Researcher: How does an antibody grip a surface where exposed hydrophobic side chains lie among acids and lysines? That is the problem on this site of cystatin-B-like isoform X1 from Mobula hypostoma.

The target sequence: MEGQTGTEQIVGGLSSPKKANGDIQAIVELMSSACSVKPAVEKDMDMKLKEYDAKLYCTQVVAGTMYYIKIHIGPGDECIHVKIFIPLPNLGQDTCFGGTQKHKKLSDPIIGF

The starting Fv: VH: QVQLTESGPGLVAPSQSLSITCTVSGFSRSLSIVHWVRQPPGKGLEWLVVIYGSFLTVYNSALKSRLSISKDNSKSQVFLKMNSLQTDDTAMYYCARLNHKPYWGQGTTLTVSS VL: DIELTQSPATLSVTPGDSVSLSCRASQSVSYNLHWYQQKSHESPRLLIKYIDDLESGIPSRFSGSGSGTDFTLSINSVETEDFGMYFCQQNYADPFTFGGGTKLEIK

Backbone model:
Amino acid sequence: MEGQTGTEQIVGGLSSPKKANGDIQAIVELMSSACSVKPAVEKDMDMKLKEYDAKLYCTQVVAGTMYYIKIHIGPGDECIHVKIFIPLPNLGQDTCFGGTQKHKKLSDPIIGF
Amino acid sequence: QVQLTESGPGLVAPSQSLSITCTVSGFSRSLSIVHWVRQPPGKGLEWLVVIYGSFLTVYNSALKSRLSISKDNSKSQVFLKMNSLQTDDTAMYYCARLNHKPYWGQGTTLTVSS
Amino acid sequence: DIELTQSPATLSVTPGDSVSLSCRASQSVSYNLHWYQQKSHESPRLLIKYIDDLESGIPSRFSGSGSGTDFTLSINSVETEDFGMYFCQQNYADPFTFGGGTKLEIK
Repeated sequence: MEGQTGTEQIVGGLSSPKKANGDIQAIVELMSSACSVKPAVEKDMDMKLKEYDAKLYCTQVVAGTMYYIKIHIGPGDECIHVKIFIPLPNLGQDTCFGGTQKHKKLSDPIIGF
Repeated sequence: QVQLTESGPGLVAPSQSLSITCTVSGFSRSLSIVHWVRQPPGKGLEWLVVIYGSFLTVYNSALKSRLSISKDNSKSQVFLKMNSLQTDDTAMYYCARLNHKPYWGQGTTLTVSS
Repeated sequence: DIELTQSPATLSVTPGDSVSLSCRASQSVSYNLHWYQQKSHESPRLLIKYIDDLESGIPSRFSGSGSGTDFTLSINSVETEDFGMYFCQQNYADPFTFGGGTKLEIK
């Protein structure tokens, strides 16, 4: 009978998905001198995004918060998942766009990447 | 539909402080990105500050020492405060969303006069 | 900060003329350049978003063009209701900035 494995590294685990709110929408629309999120997403996708509405998100606790955000972008249920790092609150803001997963549906689960 | 409505004191004496409220109403739930922009009479638009939810505020550097911005999510309100008012702070003050899907309020006039 | 320089400062025309207004950015703003109209005693009104995307309800005589650092707002056959101030605005990076404006006035 296999015993329970160690769980020492749960700190990087993804949260359960939550409905996006105004704060999550603000994160995907962040345009600081350190990181401009929507332009980076659009460059990565090579297209303008007329619809850009955050729907769901997961978090991961690291030295700050890693956000994995489902953004509705197209007709029907076409979505992308976007990874964004927000450091703990302090001056000297360093927020980083971490990448995009394309071709998601609204029902697709958010997984780490 | 999202609507933005500014309200403020109208007339304030020099050296006093200003508080202007932006109320976000309509169809959209809790929108946390609010910009403040002012326009002195007969002049161009001057960007003041943006609040991004509960985690980031970016100020116009020339005015940063006199500005603060805060919000009350339960009332869907954003507050602009400015200290040490002078007559050249007389302007129309707008709250606006300038990121994705821009919207502007109707503005509220502030006159700074003895 | 990204500076937007508009020219000319004033443009005097007769209704029916076609005009072009210039906006130059001090560094690339990609396609994040927008045009607003402002009439006396009114709030700014969005005309064109993202260089060339005409806002709903704006007449087709308005068009935008350009890329990177050089942008143009064109009005074909100016109507009397078009007189007023025109501002470009960038939302590529904070602080967002506005051009100084071009006044379109009747000759």

Modeller: It must cover the greasy parts without burying unpartnered charges. Every structure here, and every gain, loss or tie, is computed rather than measured. Numbering runs sequentially along each chain.

Researcher: What does heavy Y52T + heavy S54K do in CDR-H2?

Modeller: Predicted binding is much weaker. Heavy Y52 originally packs against target A26 and L30 and hydrogen-bonds to the target M31 backbone, while heavy S54 bonds to target D23. The mutant has no reliable pose, but threonine probably lacks the ring's reach.

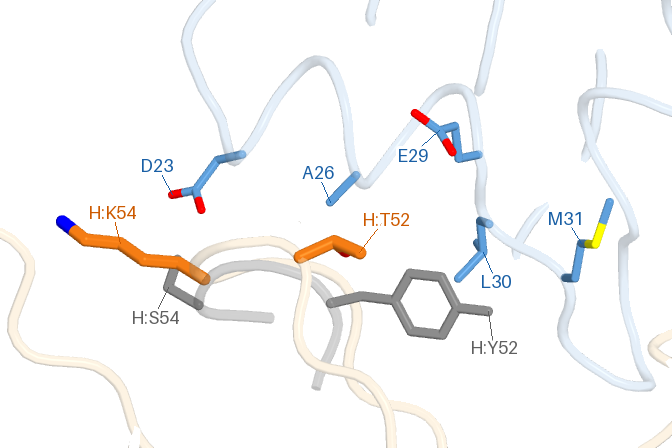
Heavy Y52T + heavy S54K overlaid on the earlier pose near target D23, A26 and M31, with old side chains gray, new ones orange and target residues blue. Here and below, any dashes link polar atoms that lie close in one sampled model; the text follows the consensus of the predictions, so the two can differ.

Researcher: And heavy S32N + heavy G53I, in CDR-H1 and CDR-H2?

Modeller: Predicted affinity is far lower, with no dependable pose. Heavy S32 rests on target G22, and heavy G53 skims target D23 and A26. Larger residues may not fit so near this helix.

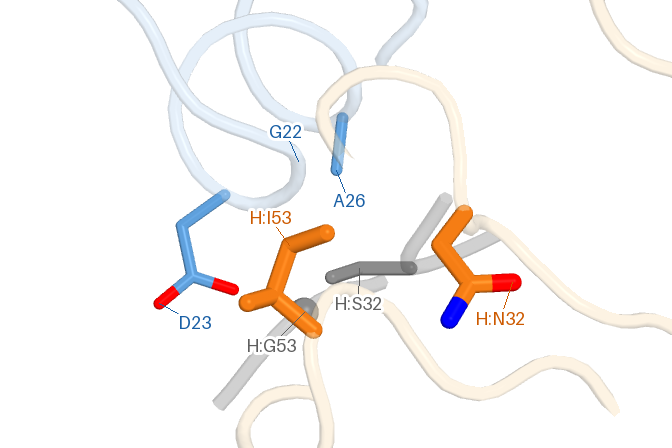
Heavy S32N + heavy G53I overlaid on the earlier pose by target G22, D23 and A26.

Researcher: What about heavy R29E + heavy H100Y, in CDR-H1 and CDR-H3?

Modeller: The pair is predicted to be harmless, without improving the working design. Heavy E29 loses arginine's bond to the target A20 backbone. Heavy Y100 keeps histidine's hold on target E29, trading target K38 and K50 for E51 and D53. Gains and losses may cancel.

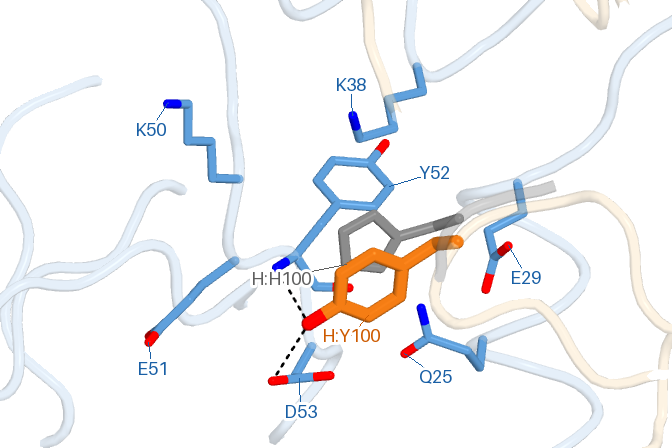
Heavy H100Y among target E29, K38, E51 and D53.

Researcher: Heavy Y52R + light A93D?

Modeller: This mutant is predicted to bind far worse, and its placement is uncertain. It puts a charge where tyrosine covers target A26 and L30, and another in CDR-L3, where alanine grazes target M31. Either could suit these nonpolar neighbours poorly.

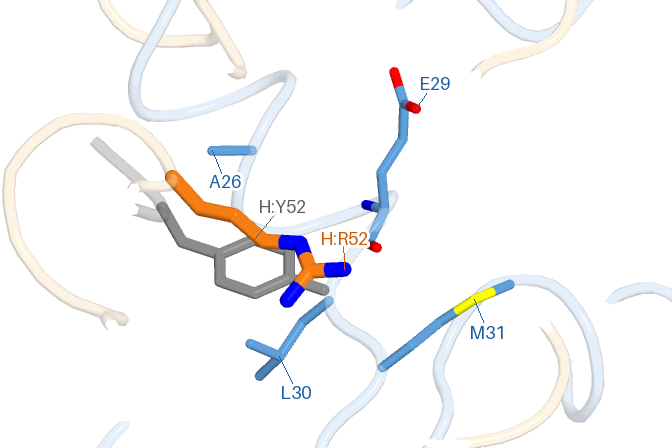
Heavy Y52R overlaid on the earlier pose near target A26, L30 and M31.

Researcher: How does heavy S54D + light D52T fare?

Modeller: Predicted affinity is lower. Heavy D54 loses serine's bonds to target D23, plausibly because the acids repel. In CDR-L2, light T52 gives up aspartate's salt bridge to target K48. Either loss could matter.

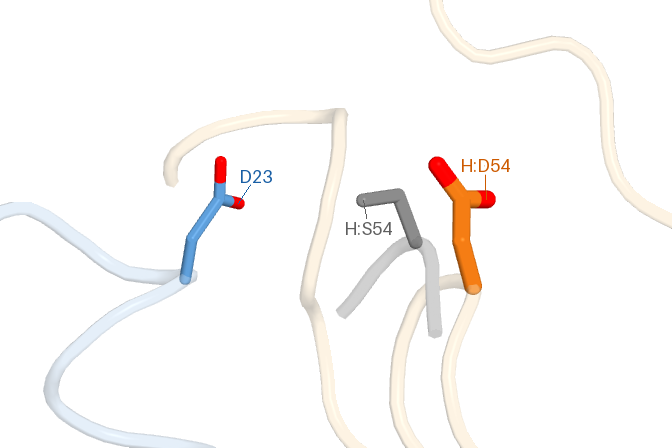
Heavy S54D with target D23.

Researcher: Heavy Y52W + light D94N?

Modeller: These are predicted to be very harmful, and no trustworthy pose emerges. Tryptophan is bulkier and lacks tyrosine's hydroxyl. Light D94 in CDR-L3 bonds to target M31 backbone to backbone, which asparagine could also do, so I suspect the heavy edit.

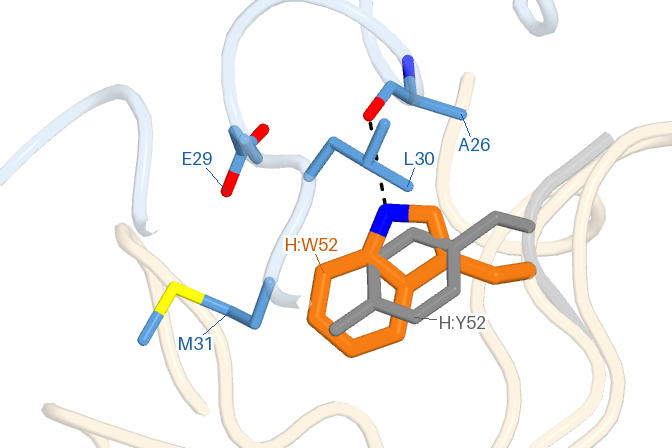
Heavy Y52W near target A26, L30 and M31.

Researcher: What happens with heavy S30A + heavy N99K?

Modeller: Predicted binding is much weaker, with the pose unresolved. Heavy S30 in CDR-H1 has no lasting contact, whereas heavy N99 in CDR-H3 bonds to the target E29 backbone. Lysine may be too long to replace that amide.

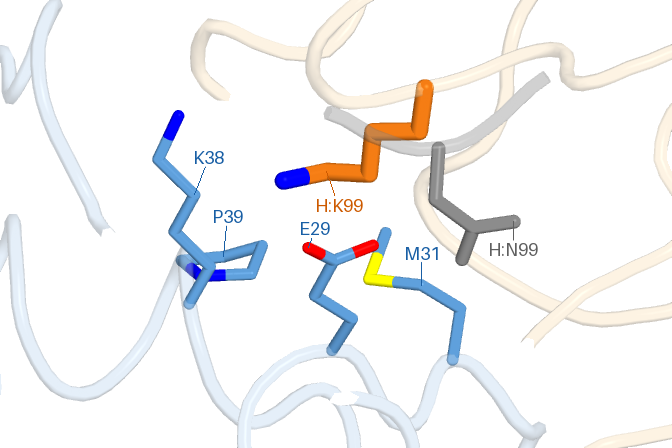
Heavy N99K near target E29, M31 and K38.

Researcher: And heavy N99K + heavy H100L?

Modeller: Predicted affinity is again far lower, without a credible pose. Leucine cannot offer histidine's side-chain hydrogen bonding near target K50. The shared lysine edit looks suspect, though it never appears alone.

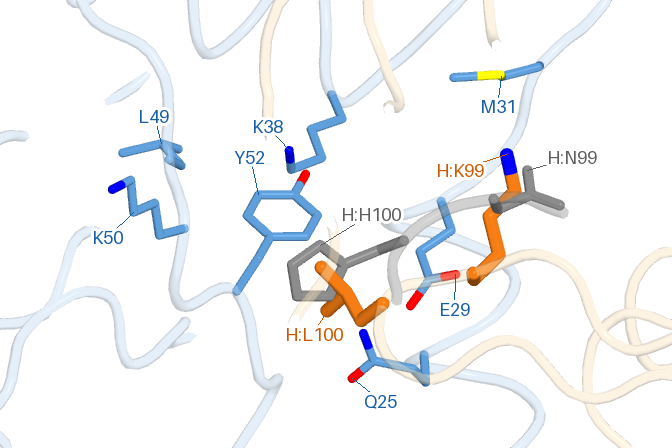
Heavy N99K + heavy H100L near target E29, K38 and K50.

Researcher: Heavy Y52R + heavy L56E?

Modeller: The combination is predicted to be very harmful. Heavy L56 in CDR-H2 brushes target L30, so both edits bring charge toward that leucine. With no settled pose, the cost of burying charge is only a possible explanation.

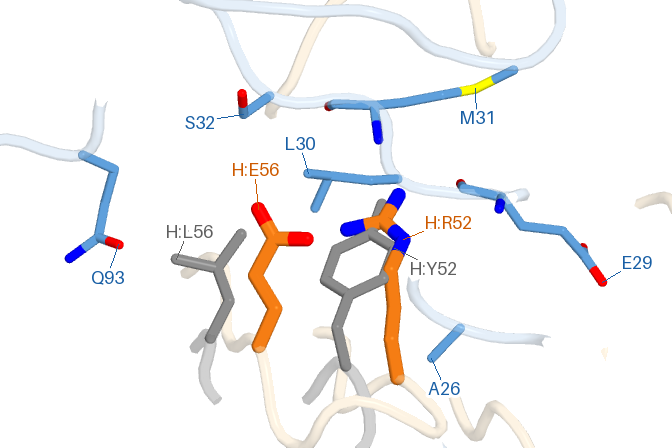
Heavy Y52R + heavy L56E overlaid on the earlier pose near target A26, L30 and M31.

Researcher: What about heavy H100N + light Y50W?

Modeller: Predicted binding is stronger, and this becomes the working design. Heavy N100 hydrogen-bonds to and packs against target E29, shedding histidine's other contacts. Light W50 in CDR-L2 keeps its backbone bond to target K48, and its larger ring reaches target P39. Heavy F55 also gains target Y67, so credit cannot be assigned.

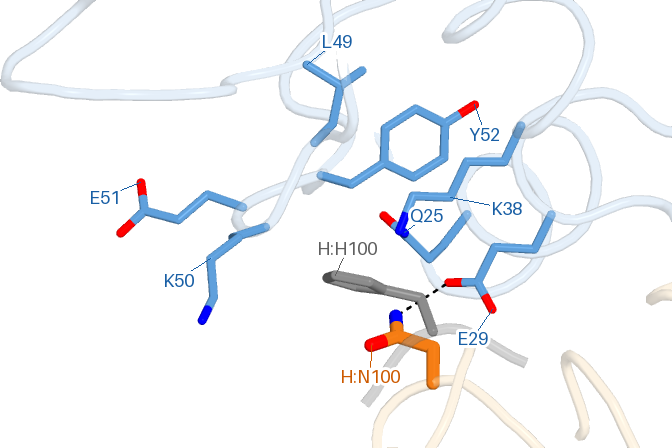
Heavy H100N near target E29, K38 and Y52.

Researcher: From there, heavy S30N + heavy F55M?

Modeller: It is predicted to bind worse. Heavy position 30 still makes no stable contact. In CDR-H2, heavy F55 lies against target D23, I27, Y67 and I86, but methionine retains only I27. A broad ring probably fills that patch better.

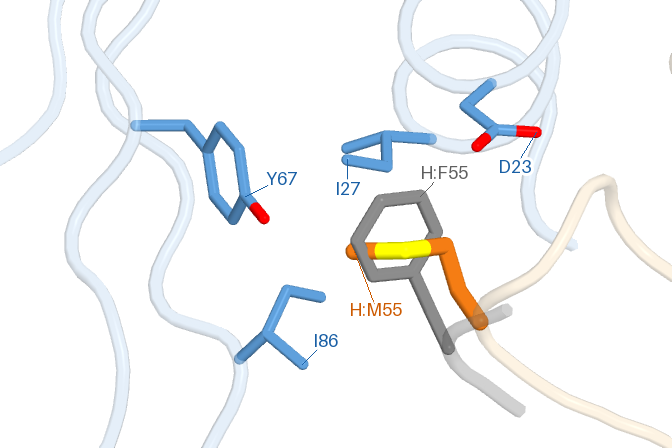
Heavy F55M with target D23, I27, Y67 and I86.

Researcher: Heavy S32R + light N91S?

Modeller: Predicted affinity is much lower. Heavy R32 keeps target G22 and adds a salt bridge to target D23, while light position 91 in CDR-L3 just skims target M31 either way. Packing on target Y67, E29 and P39 is lost elsewhere, suggesting that arginine's bulk shifts the fit.

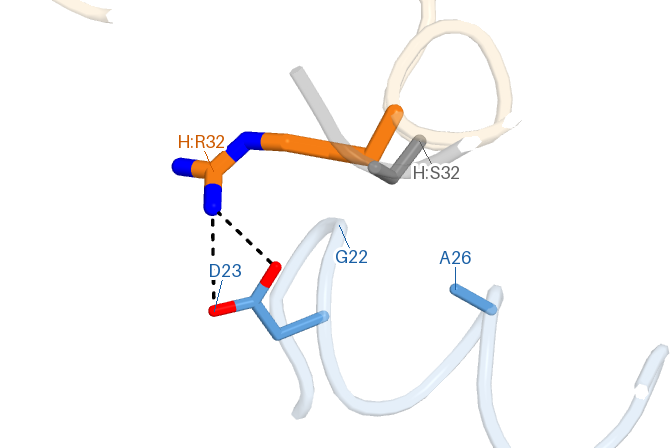
Heavy S32R beside target G22, D23 and A26.

Researcher: How about heavy I33L + light N32Y, in CDR-H1 and CDR-L1?

Modeller: These are predicted to be helpful, and both join the working design. Heavy L33 covers target A26 and E29, as isoleucine does. Light N32 hardly reaches target M31 and P39, whereas tyrosine packs against both, plus K38 and E42, and hydrogen-bonds to E42. That ring likely supplies the gain, though it is not isolated.

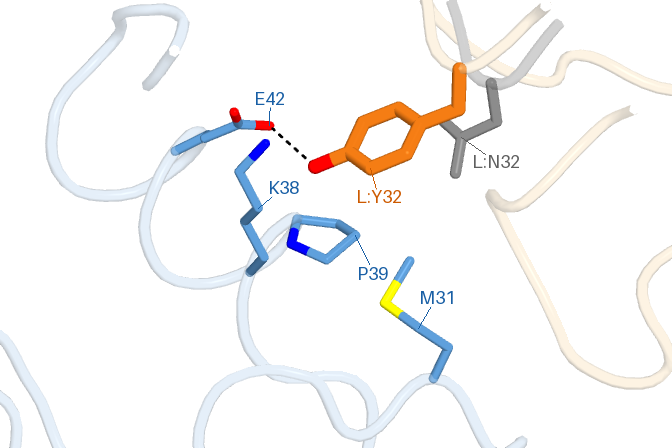
Light N32Y among target M31, K38, P39 and E42, with the old binder overlaid on the new pose.

Researcher: Light Y32S + light F96Y?

Modeller: Predicted binding is far weaker. Light S32 keeps only a glancing contact with target M31. In CDR-L3, light Y96 packs on that methionine like phenylalanine and adds a bond to its backbone, which apparently cannot offset the missing ring.

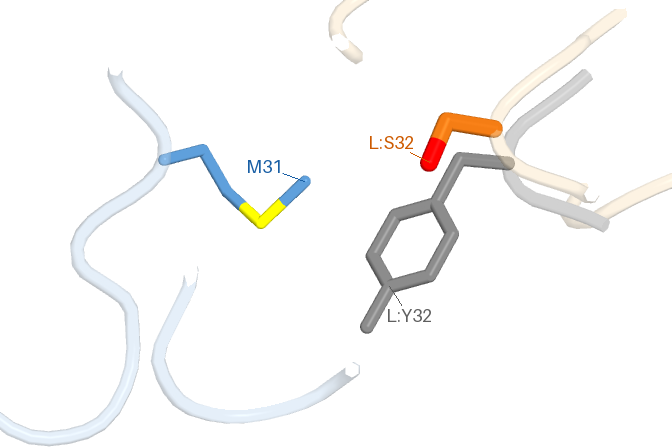
Light Y32S near target M31, with the old binder overlaid on the new pose.

Researcher: And heavy L33P + light F96Y?

Modeller: This mutant is predicted to bind much worse. Heavy P33 keeps target A26 but loses E29, and neighbouring heavy S32 loses its bonds to target G22 and D23, so proline may distort the loop. Light Y96 still packs on target M31, but could share the blame.

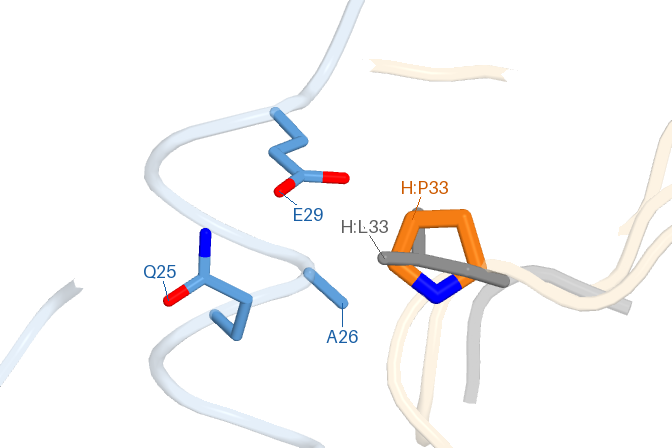
Heavy L33P by target Q25, A26 and E29.

Researcher: Light Y32V + light D94L?

Modeller: Predicted affinity is far lower, and the pose is unreliable. Valine lacks the length and hydroxyl that let tyrosine span target M31 to E42. Leucine might also disturb the backbone bond from light position 94 to target M31.

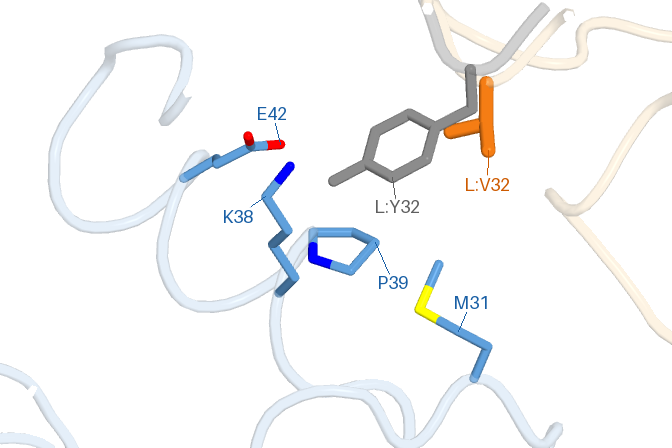
Light Y32V overlaid on the earlier pose near target M31, K38, P39 and E42.

Researcher: Heavy Y52V + light A93M?

Modeller: Predicted binding is weaker. Heavy V52 packs on target A26 and I27 but loses L30 and the M31 backbone bond, and light M93 loses alanine's faint touch on target M31. Heavy L33 and N99 also leave target E29. Hydrophobicity alone seems insufficient to replace the tyrosine.

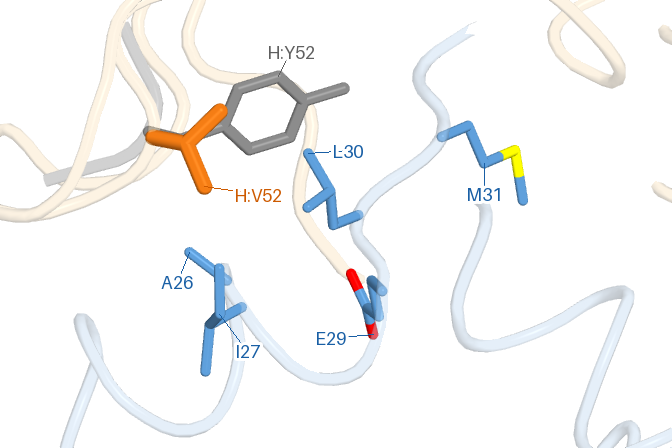
Heavy Y52V near target A26, I27, L30 and M31.

Researcher: Which design comes out best overall?

Modeller: The one carrying heavy I33L + heavy H100N + light N32Y + light Y50W. It is predicted to bind better than the start, with moderate confidence in its interface.

Its sequence: VH: QVQLTESGPGLVAPSQSLSITCTVSGFSRSLSLVHWVRQPPGKGLEWLVVIYGSFLTVYNSALKSRLSISKDNSKSQVFLKMNSLQTDDTAMYYCARLNNKPYWGQGTTLTVSS VL: DIELTQSPATLSVTPGDSVSLSCRASQSVSYYLHWYQQKSHESPRLLIKWIDDLESGIPSRFSGSGSGTDFTLSINSVETEDFGMYFCQQNYADPFTFGGGTKLEIK

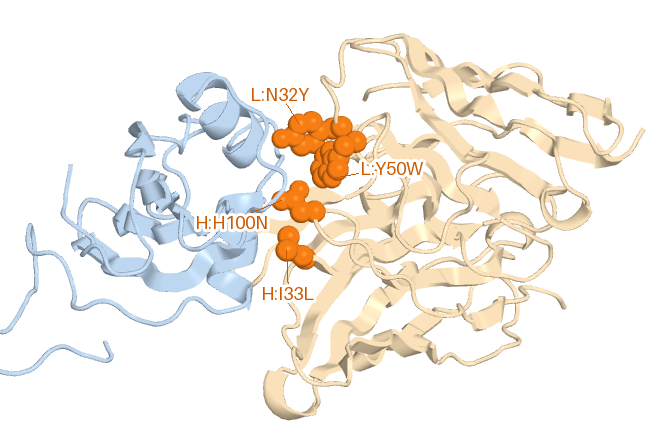
The final complex, with the target pale blue, the binder pale orange and changed side chains as orange spheres.

Researcher: So what does this target want from a binder?

Modeller: The predictions favor aromatic rings on its exposed hydrophobic residues: heavy F55 on target I27 and Y67, light F96 on target M31, and heavy Y52 and light Y32, which combine packing around target L30 and M31 with hydrogen bonds. Along the helix, they favor a small heavy S32 by target G22 and D23, an aliphatic heavy L33 over target A26, and compact amides at heavy 99 and 100 by target E29. Salt bridges complete the site, from heavy K101 to target D53 and light D53 to target K50.

They disfavor replacing heavy Y52 or shrinking light Y32, and warn against bulk at heavy 32, proline at heavy 33, charge at heavy 54 and lysine at heavy 99. Because the edits come in pairs, each single-position preference remains an inference.